# Minibinder design against a Halosimplex halobacterial output domain-containing protein

The target was the halobacterial output domain-containing protein from Halosimplex.

Target sequence: MNHQTDADATEAYEVELDSVDADSPSVAVIRTVAALTDTPLDSLDYIGETVDPDALDAILASGDDGGCRVTFRYEGYVVEVVGTERLRLRPAAHRSVDAARD

Starting binder sequence: PNPSIPLYIELVRPSKDGERVRLIIEVEAVPRAARLVFRYEGGEVITRVVPLSEPERIDAVLREQMPDEVAEHLMALIRVQIRRLQ

Folding the sequences together gives this model.
């Protein structure tokens, strides 16, 4: 039988921050979303209306005490930034009442 | 896993003994206030409901839990999230 794994709409994209051409985690989020959606950078919503980019970058940089993770929503994604190392994006959950069941 | 939590921050900071202290901060909107929940890895939970009219109380709570520099940046994040929830 053809077994197609039916991941329930959540496909996480993970990238190392060092591999993104960006000077900061907040810019890396914007560039990654632009690439995932094939959208010019100037066409995305300003991330500062969702999260303060300077505060985000500063908290992640001050994580010299072993790491920091910040999770927020941006442009239809749940964005997780893990220290200055990794960025993970997944589509925001689409709660289909019966699709999640059972 | 509260579906209305718009900001979730997991931090590790050193204790005075040099051990790692991990905690989770959840920021949740409630009417005219923000609920901040600090969940420490050892099981301690601190919950504060801070009226939007008294933002200095957020700052005071954060400075008790975090180094000053981190507390300032957390304050900035929380203010944006509060604005979005209004």
């Amino acid at each position: 039988m053809n077994h197609q794994t039916d991941a329930d709409a959540t496909e996480a994209y993970e990238v190392e921050l060092d591999s993104v051409d960006a000077d900061s985690p907040s810019v890396a989020v914007i560039r990654t979303v632009a690439a995932l959606t094939d959208t010019p950078l100037d066409s995305l919503d300003y991330i500062g209306e969702t999260v303060d980019p300077d505060a985000l970058d500063a908290i992640l940089a001050s994580g010299d005490d072993g790491g920091c993770r910040v999770t927020f929503r941006y442009e239809g994604y749940v964005v997780e930034v893990v220290g200055t190392e990794r960025l993970r994006l997944r589509p925001a959950a689409h709660r289909s009442v019966d699709a999640a069941r059972d | 896993p509260n579906p209305s939590i718009p900001l979730y921050i997991e931090l590790v900071r050193p204790s005075k003994d040099g051990e790692r202290v991990r905690l989770i901060i959840e920021v949740e909107a409630v009417p005219r206030a923000a609920r901040l929940v600090f969940r420490y890895e050892g099981g301690e939970v601190i919950t504060r409901v801070v009226p939007l009219s008294e933002p200095e109380r957020i700052d005071a709570v954060l400075r008790e839990q975090m180094p000053d520099e981190v507390a300032e940046h957390l304050m900035a994040l929380i203010r944006v999230q509060i604005r979005r929830l209004q």

All structures and binding effects described here were predicted by computation, and none was measured.

## The binder's first strand and nearby positions

The Y8N mutant was predicted to bind more weakly than the starting design, and it was dropped. Tyr8, in the binder's first strand, made a backbone hydrogen bond with target Thr71, and Asn8 kept it, so the contacts did not explain the loss. Asparagine is a poor strand former and may have supported the pairing less well.

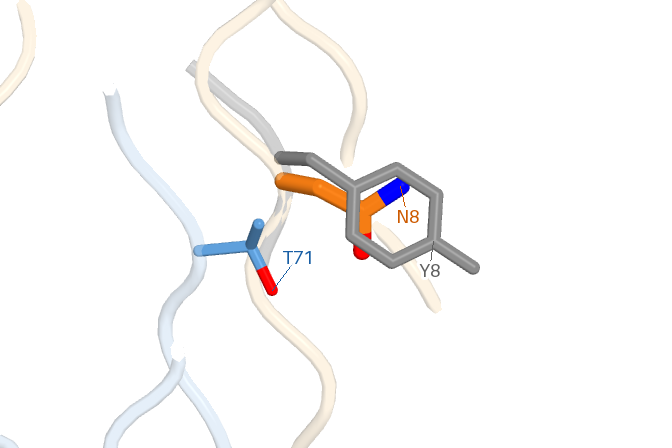
Y8N beside target Thr71, with the old side chain in gray, the new one in orange and target residues in blue. Each close-up shows one of several predicted models, with close polar atoms joined by dashes; a bond that most other predictions lack is treated as absent in the text.

The computed effect of V12H with R13V on affinity was beneficial, making this mutant the best design so far. Both positions lay in the binder's first strand. Val12 had rested against target Gly66 and formed a backbone hydrogen bond with Gly67, whereas His12 only grazed Asp65 and Gly67. Neither arginine nor valine at position 13 held a stable contact with the target. The contacts gave no reason for the gain, and neither substitution could be credited alone.

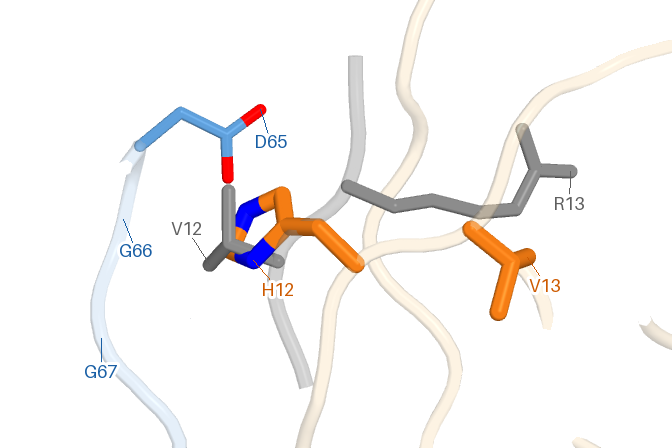
V12H and R13V with target Asp65, Gly66 and Gly67.

Adding Y8R and H73R was predicted to make binding tighter, and both were carried forward. Arg8 kept the backbone hydrogen bond to target Thr71 but lost the tyrosine's packing against it. In the binder's second helix, His73 had lain against target Ala58 and Ile59; its replacement packed against Ile59 and Ser62 and formed a hydrogen bond with the serine. Binder Leu11 meanwhile lost its packing with target Ile59 and Cys68. Arginine's long stem and polar tip may have suited this partly hydrophobic target helix, though the two substitutions were never separated.

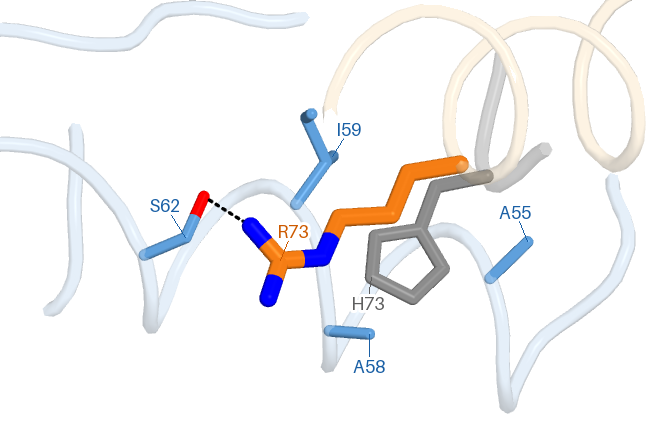
H73R with target Ala55, Ala58, Ile59 and Ser62.

The mutant combining P1E and I9S was expected to bind far more weakly than the best design so far, and it was discarded. The binder's first residue had no lasting target contact as either proline or glutamate. In the first strand, Ile9 had packed against target Val70, while Ser9 merely brushed Ile59, Cys68, Arg69 and Val70. Putting a small polar side chain against this hydrophobic surface was the likelier cause, although P1E could have contributed.

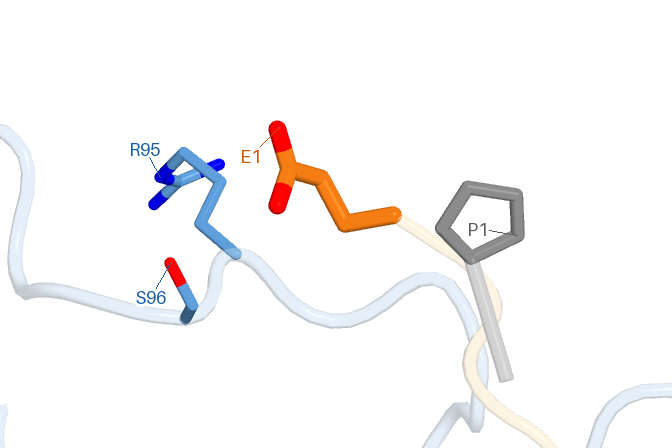
P1E with target Arg95 and Ser96.

## Loops, the end of the first strand and outlying positions

No effect on affinity was expected from I5V, and it was not kept. Ile5, in the binder's opening loop, had lightly touched target Phe72 and Arg73. Val5 settled against that target arginine, and the binder's own Arg73 gained contact with target Ala58. The two branched hydrophobic residues appeared interchangeable here.

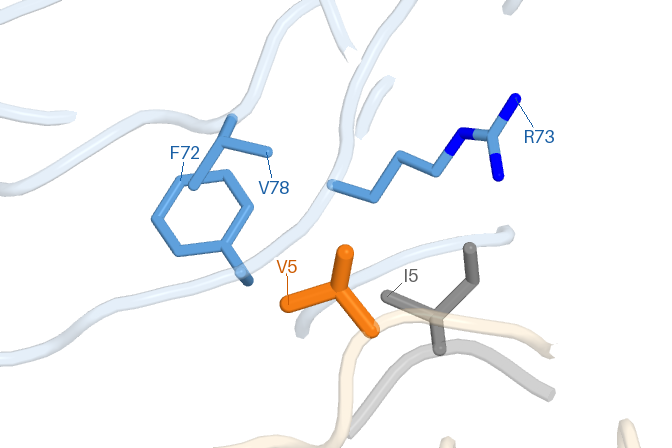
I5V with target Phe72, Arg73 and Val78.

Introducing E28D was predicted to tighten binding, and this mutant became the best design so far. Position 28, in the binder's second strand, made no sustained target contact with either acidic side chain. Elsewhere, binder Leu11 regained its packing with target Cys68 and binder Arg73 packed against target Ala58, while binder Glu10 stopped packing against target Arg69. The shorter side chain may have altered how the binder sat, but no direct contact explained the gain.

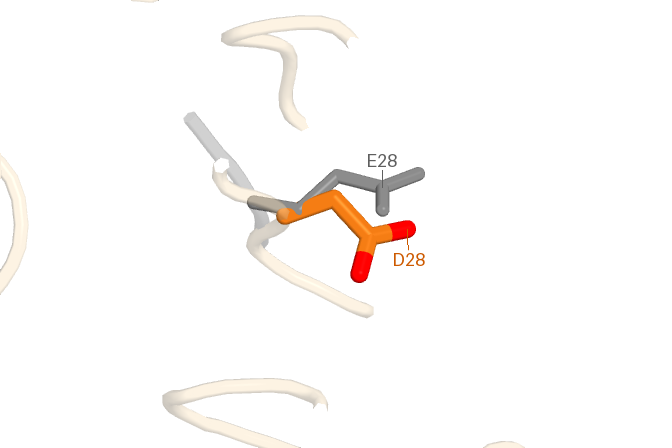
E28D, with no target residue close enough to be drawn.

The mutant carrying H12R and S15D was predicted to bind on par with the best design so far, and neither substitution was retained. By this stage binder His12 made a backbone hydrogen bond with target Gly67, which Arg12 preserved while also packing against the glycine. Position 15, further along the strand, did not engage the target before or after. The salt bridge between binder Arg20 and target Asp64 disappeared with no net penalty, suggesting that it was not essential.

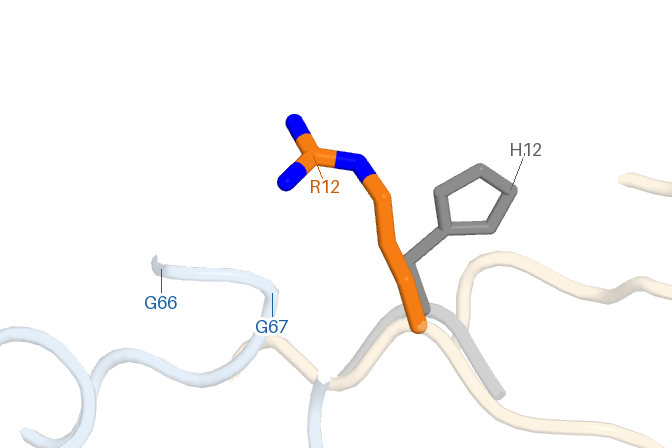
H12R with target Gly66 and Gly67.

On its own, H12R had no appreciable effect on computed affinity, so His12 stayed. Binder Arg12 again kept the backbone bond to target Gly67 and packed against it, this time adding a backbone hydrogen bond with Asp64. These extra contacts may have been worth little because they involved a target loop that was probably flexible.

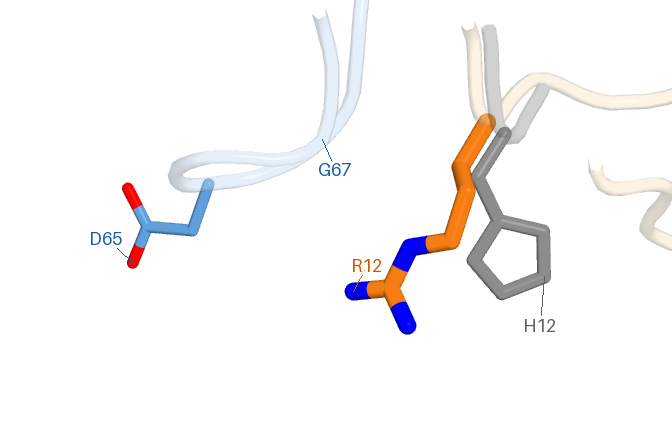
H12R with target Asp65 and Gly67.

Adding D17K was expected to leave binding no different, and it was not adopted. This binder loop position had no persistent contact with the target as aspartate or lysine. Although the target sequence was rich in acidic residues, reversing a charge away from the interface brought no evident benefit.

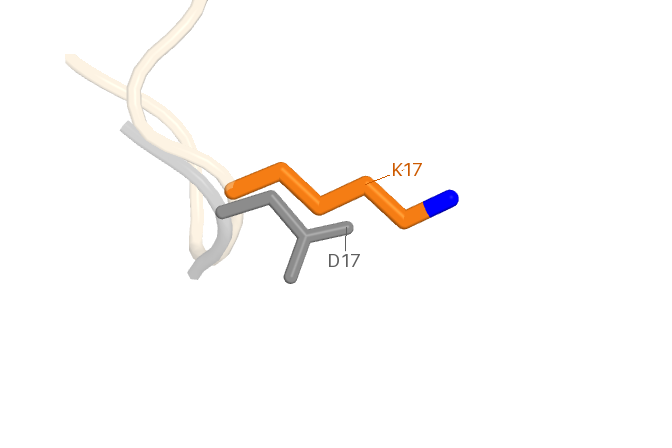
D17K, with no target residue near enough to be shown.

The D59H mutant was predicted to bind about as well as the best design so far, which stayed unchanged. Position 59, in the binder's first helix, did not engage the target with either side chain. Binder His12 picked up some packing against target Gly67, apparently a minor adjustment.

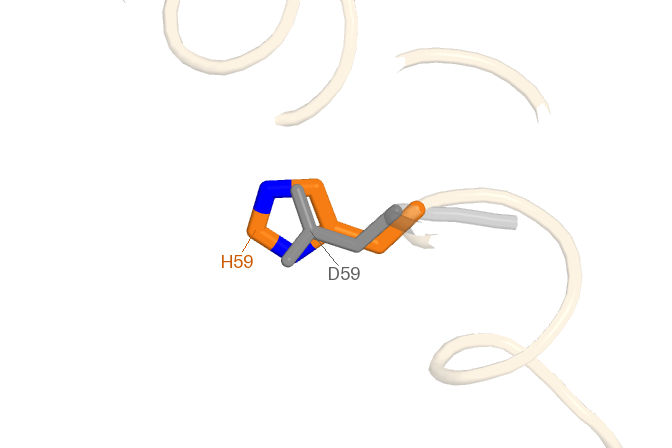
D59H, with no target residue within drawing range.

The modelled effect of N2P on affinity was neutral, and it was left out. Neither Asn2 nor Pro2 held on to the target. Proline restricts the backbone, but any stiffening of the binder's opening loop seemed too remote from the interface to matter.

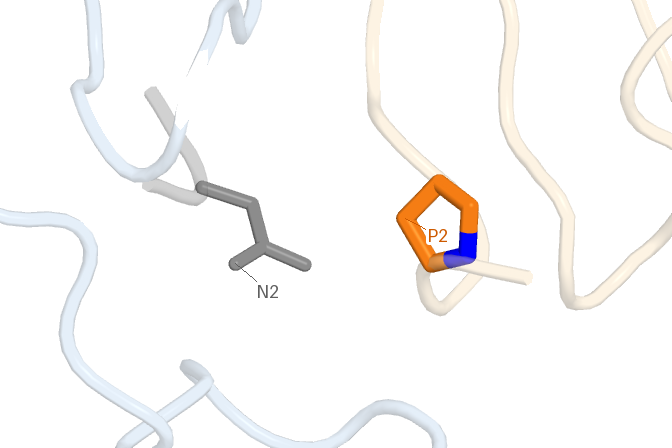
N2P, with the old binder laid onto the new pose and no target residue close enough to be drawn.

Adding H12R together with V30D was predicted to make no real difference to binding, and the pair was set aside. Binder Arg12 once more kept the histidine's backbone bond to target Gly67 and added packing there. Position 30, in a binder loop, formed no regular target contact as valine or aspartate. Since H12R alone had been neutral, the new negative charge was probably tolerated too.

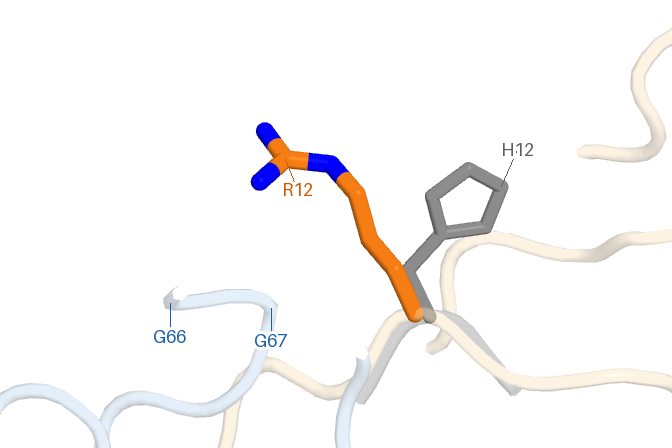
H12R with target Gly66 and Gly67.

## The second helix, the strands and the opening loop

The mutant with L11F and R84H was expected to bind more weakly than the best design so far, and it was rejected. In the binder's first strand, Phe11 packed against target Ile59 and Cys68, as Leu11 had. In the second helix, Arg84 had lain along target Glu49 and Thr50 and formed a hydrogen bond with the Glu49 backbone, whereas His84 only skimmed Glu49. Histidine's shorter reach offered one explanation and a poorer fit of the bulky phenylalanine another; the pair could not distinguish them.

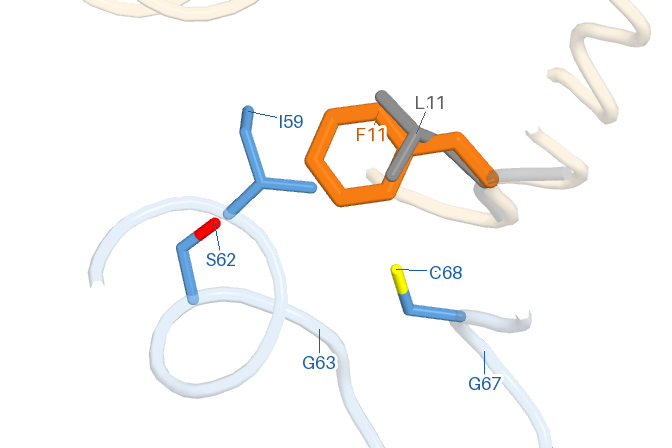
L11F with target Ile59, Ser62, Gly63, Gly67 and Cys68.

The predicted effect of R20T with Q81R on affinity was strongly detrimental, and neither was kept. In the binder's second strand, Thr20 lost the arginine's salt bridge with target Asp64. In the second helix, Gln81 had formed a hydrogen bond with the backbone of target Thr50, but Arg81 made only glancing contact with Thr50 and Phe72. Binder Arg84 also lost its packing against Thr50. Because the salt bridge had vanished earlier without a penalty, suspicion fell mainly on Q81R, whose longer, charged side chain may not have fitted, though it was not tested alone.

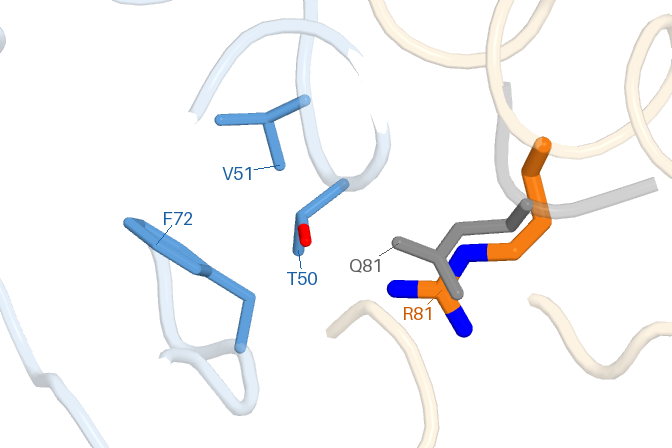
Q81R with target Thr50, Val51 and Phe72.

Introducing I9W was predicted to make binding far weaker, so Ile9 remained. Binder Trp9 still packed against target Val70, and the contacts alone did not account for the drop. The large indole may have crowded the paired strands. Together with the earlier serine mutant, this suggested a site that needed a hydrophobic side chain of moderate size.

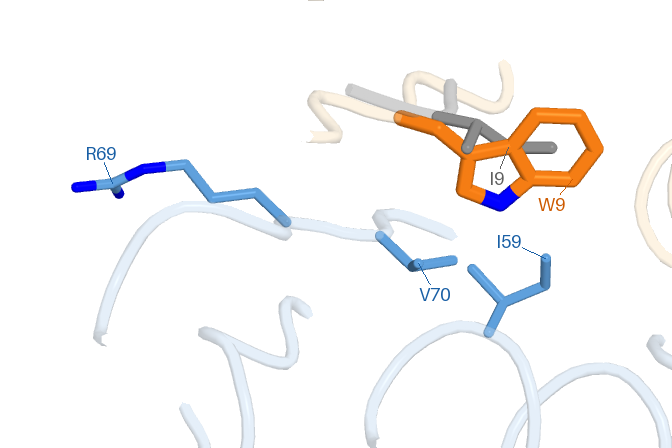
I9W with target Ile59, Arg69 and Val70.

The A76I mutant was expected to match the best design so far in binding, and it was not taken further. Ala76, in the binder's second helix, had packed against target Asp52, and Ile76 reached Ala55 as well. Binder Val80, a turn further on, lost its packing with target Val51 and Asp52. The added bulk seemed to trade one contact region for another.

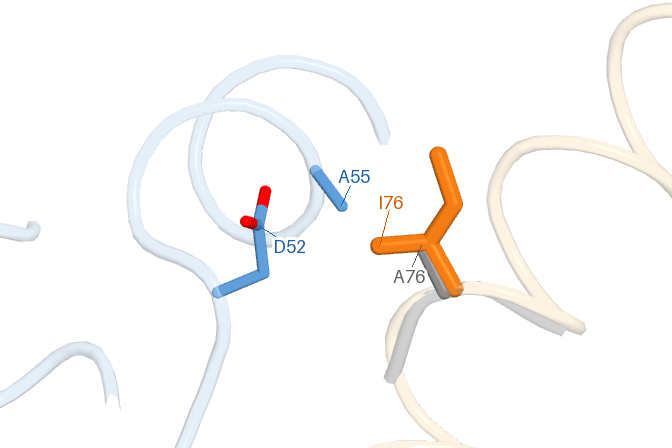
A76I with target Asp52 and Ala55.

No change in affinity was expected from S4A with P6D, and they were not carried forward. Both lay in the binder's opening loop. Position 4 grazed target Arg73, and position 6 grazed target Thr71, Phe72 and Arg73, before and after. Asp6 formed no salt bridge with that arginine. Binder Arg84 lost its hydrogen bond to the target's Glu49 backbone without an overall cost.

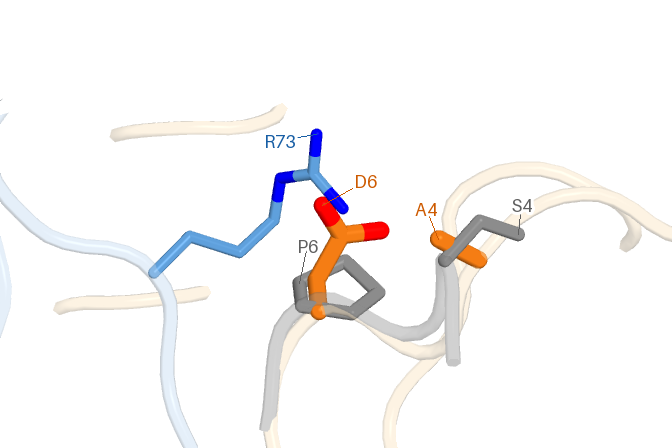
P6D and S4A with target Arg73.

## The resulting design

The best design overall was the one reached with E28D, which also carried Y8R, V12H, R13V and H73R. It was predicted to bind far better than the starting design, with a confidently modelled interface.

Final binder sequence: PNPSIPLRIELHVPSKDGERVRLIIEVDAVPRAARLVFRYEGGEVITRVVPLSEPERIDAVLREQMPDEVAERLMALIRVQIRRLQ

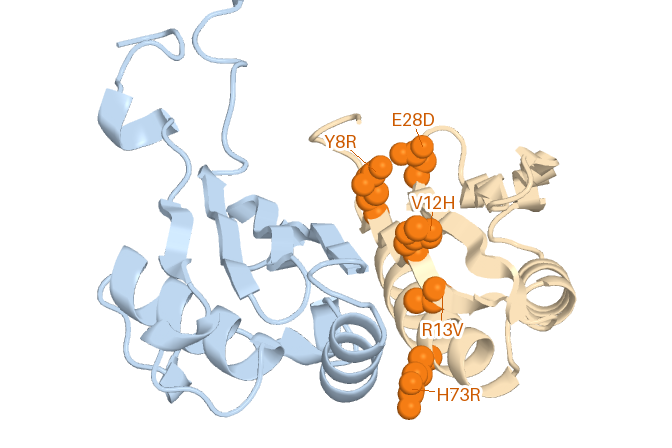
The whole final complex, with the target in pale blue, the binder in pale orange and side chains that differ from the start as orange spheres.

## What the target wants from a binder

The predictions favored a binder strand paired with the target's edge, with backbone hydrogen bonds from Arg8, Glu10 and His12 to target Thr71, Arg69 and Gly67, respectively. Tyrosine or arginine suited binder position 8 better than asparagine, and position 12 accepted histidine or arginine. The clearest side-chain preference was for binder Ile9 against target Val70: tryptophan fared very poorly, as did the mutant containing serine. Leucine remained the safer choice at binder position 11, against target Ile59 and Cys68.

The favored design also laid a helix across the target. Binder Arg73 covered target Ala58 and Ile59, and position 76 accepted alanine or isoleucine beside target Asp52. The hydrophobic Leu74, Leu77 and Val80, never varied, packed against target Ile59, Ala55 and Leu56, and Thr50 to Asp52, respectively. Binder Gln81 and Arg84 bonded to the target backbone at Thr50 and Glu49. The predictions argued for keeping both, along with binder Arg20 opposite target Asp64, although each was replaced only as part of a pair. Changes to the binder's loops and added contacts with the target's glycine-rich loop offered little, while aspartate was favored at binder position 28 despite making no direct contact.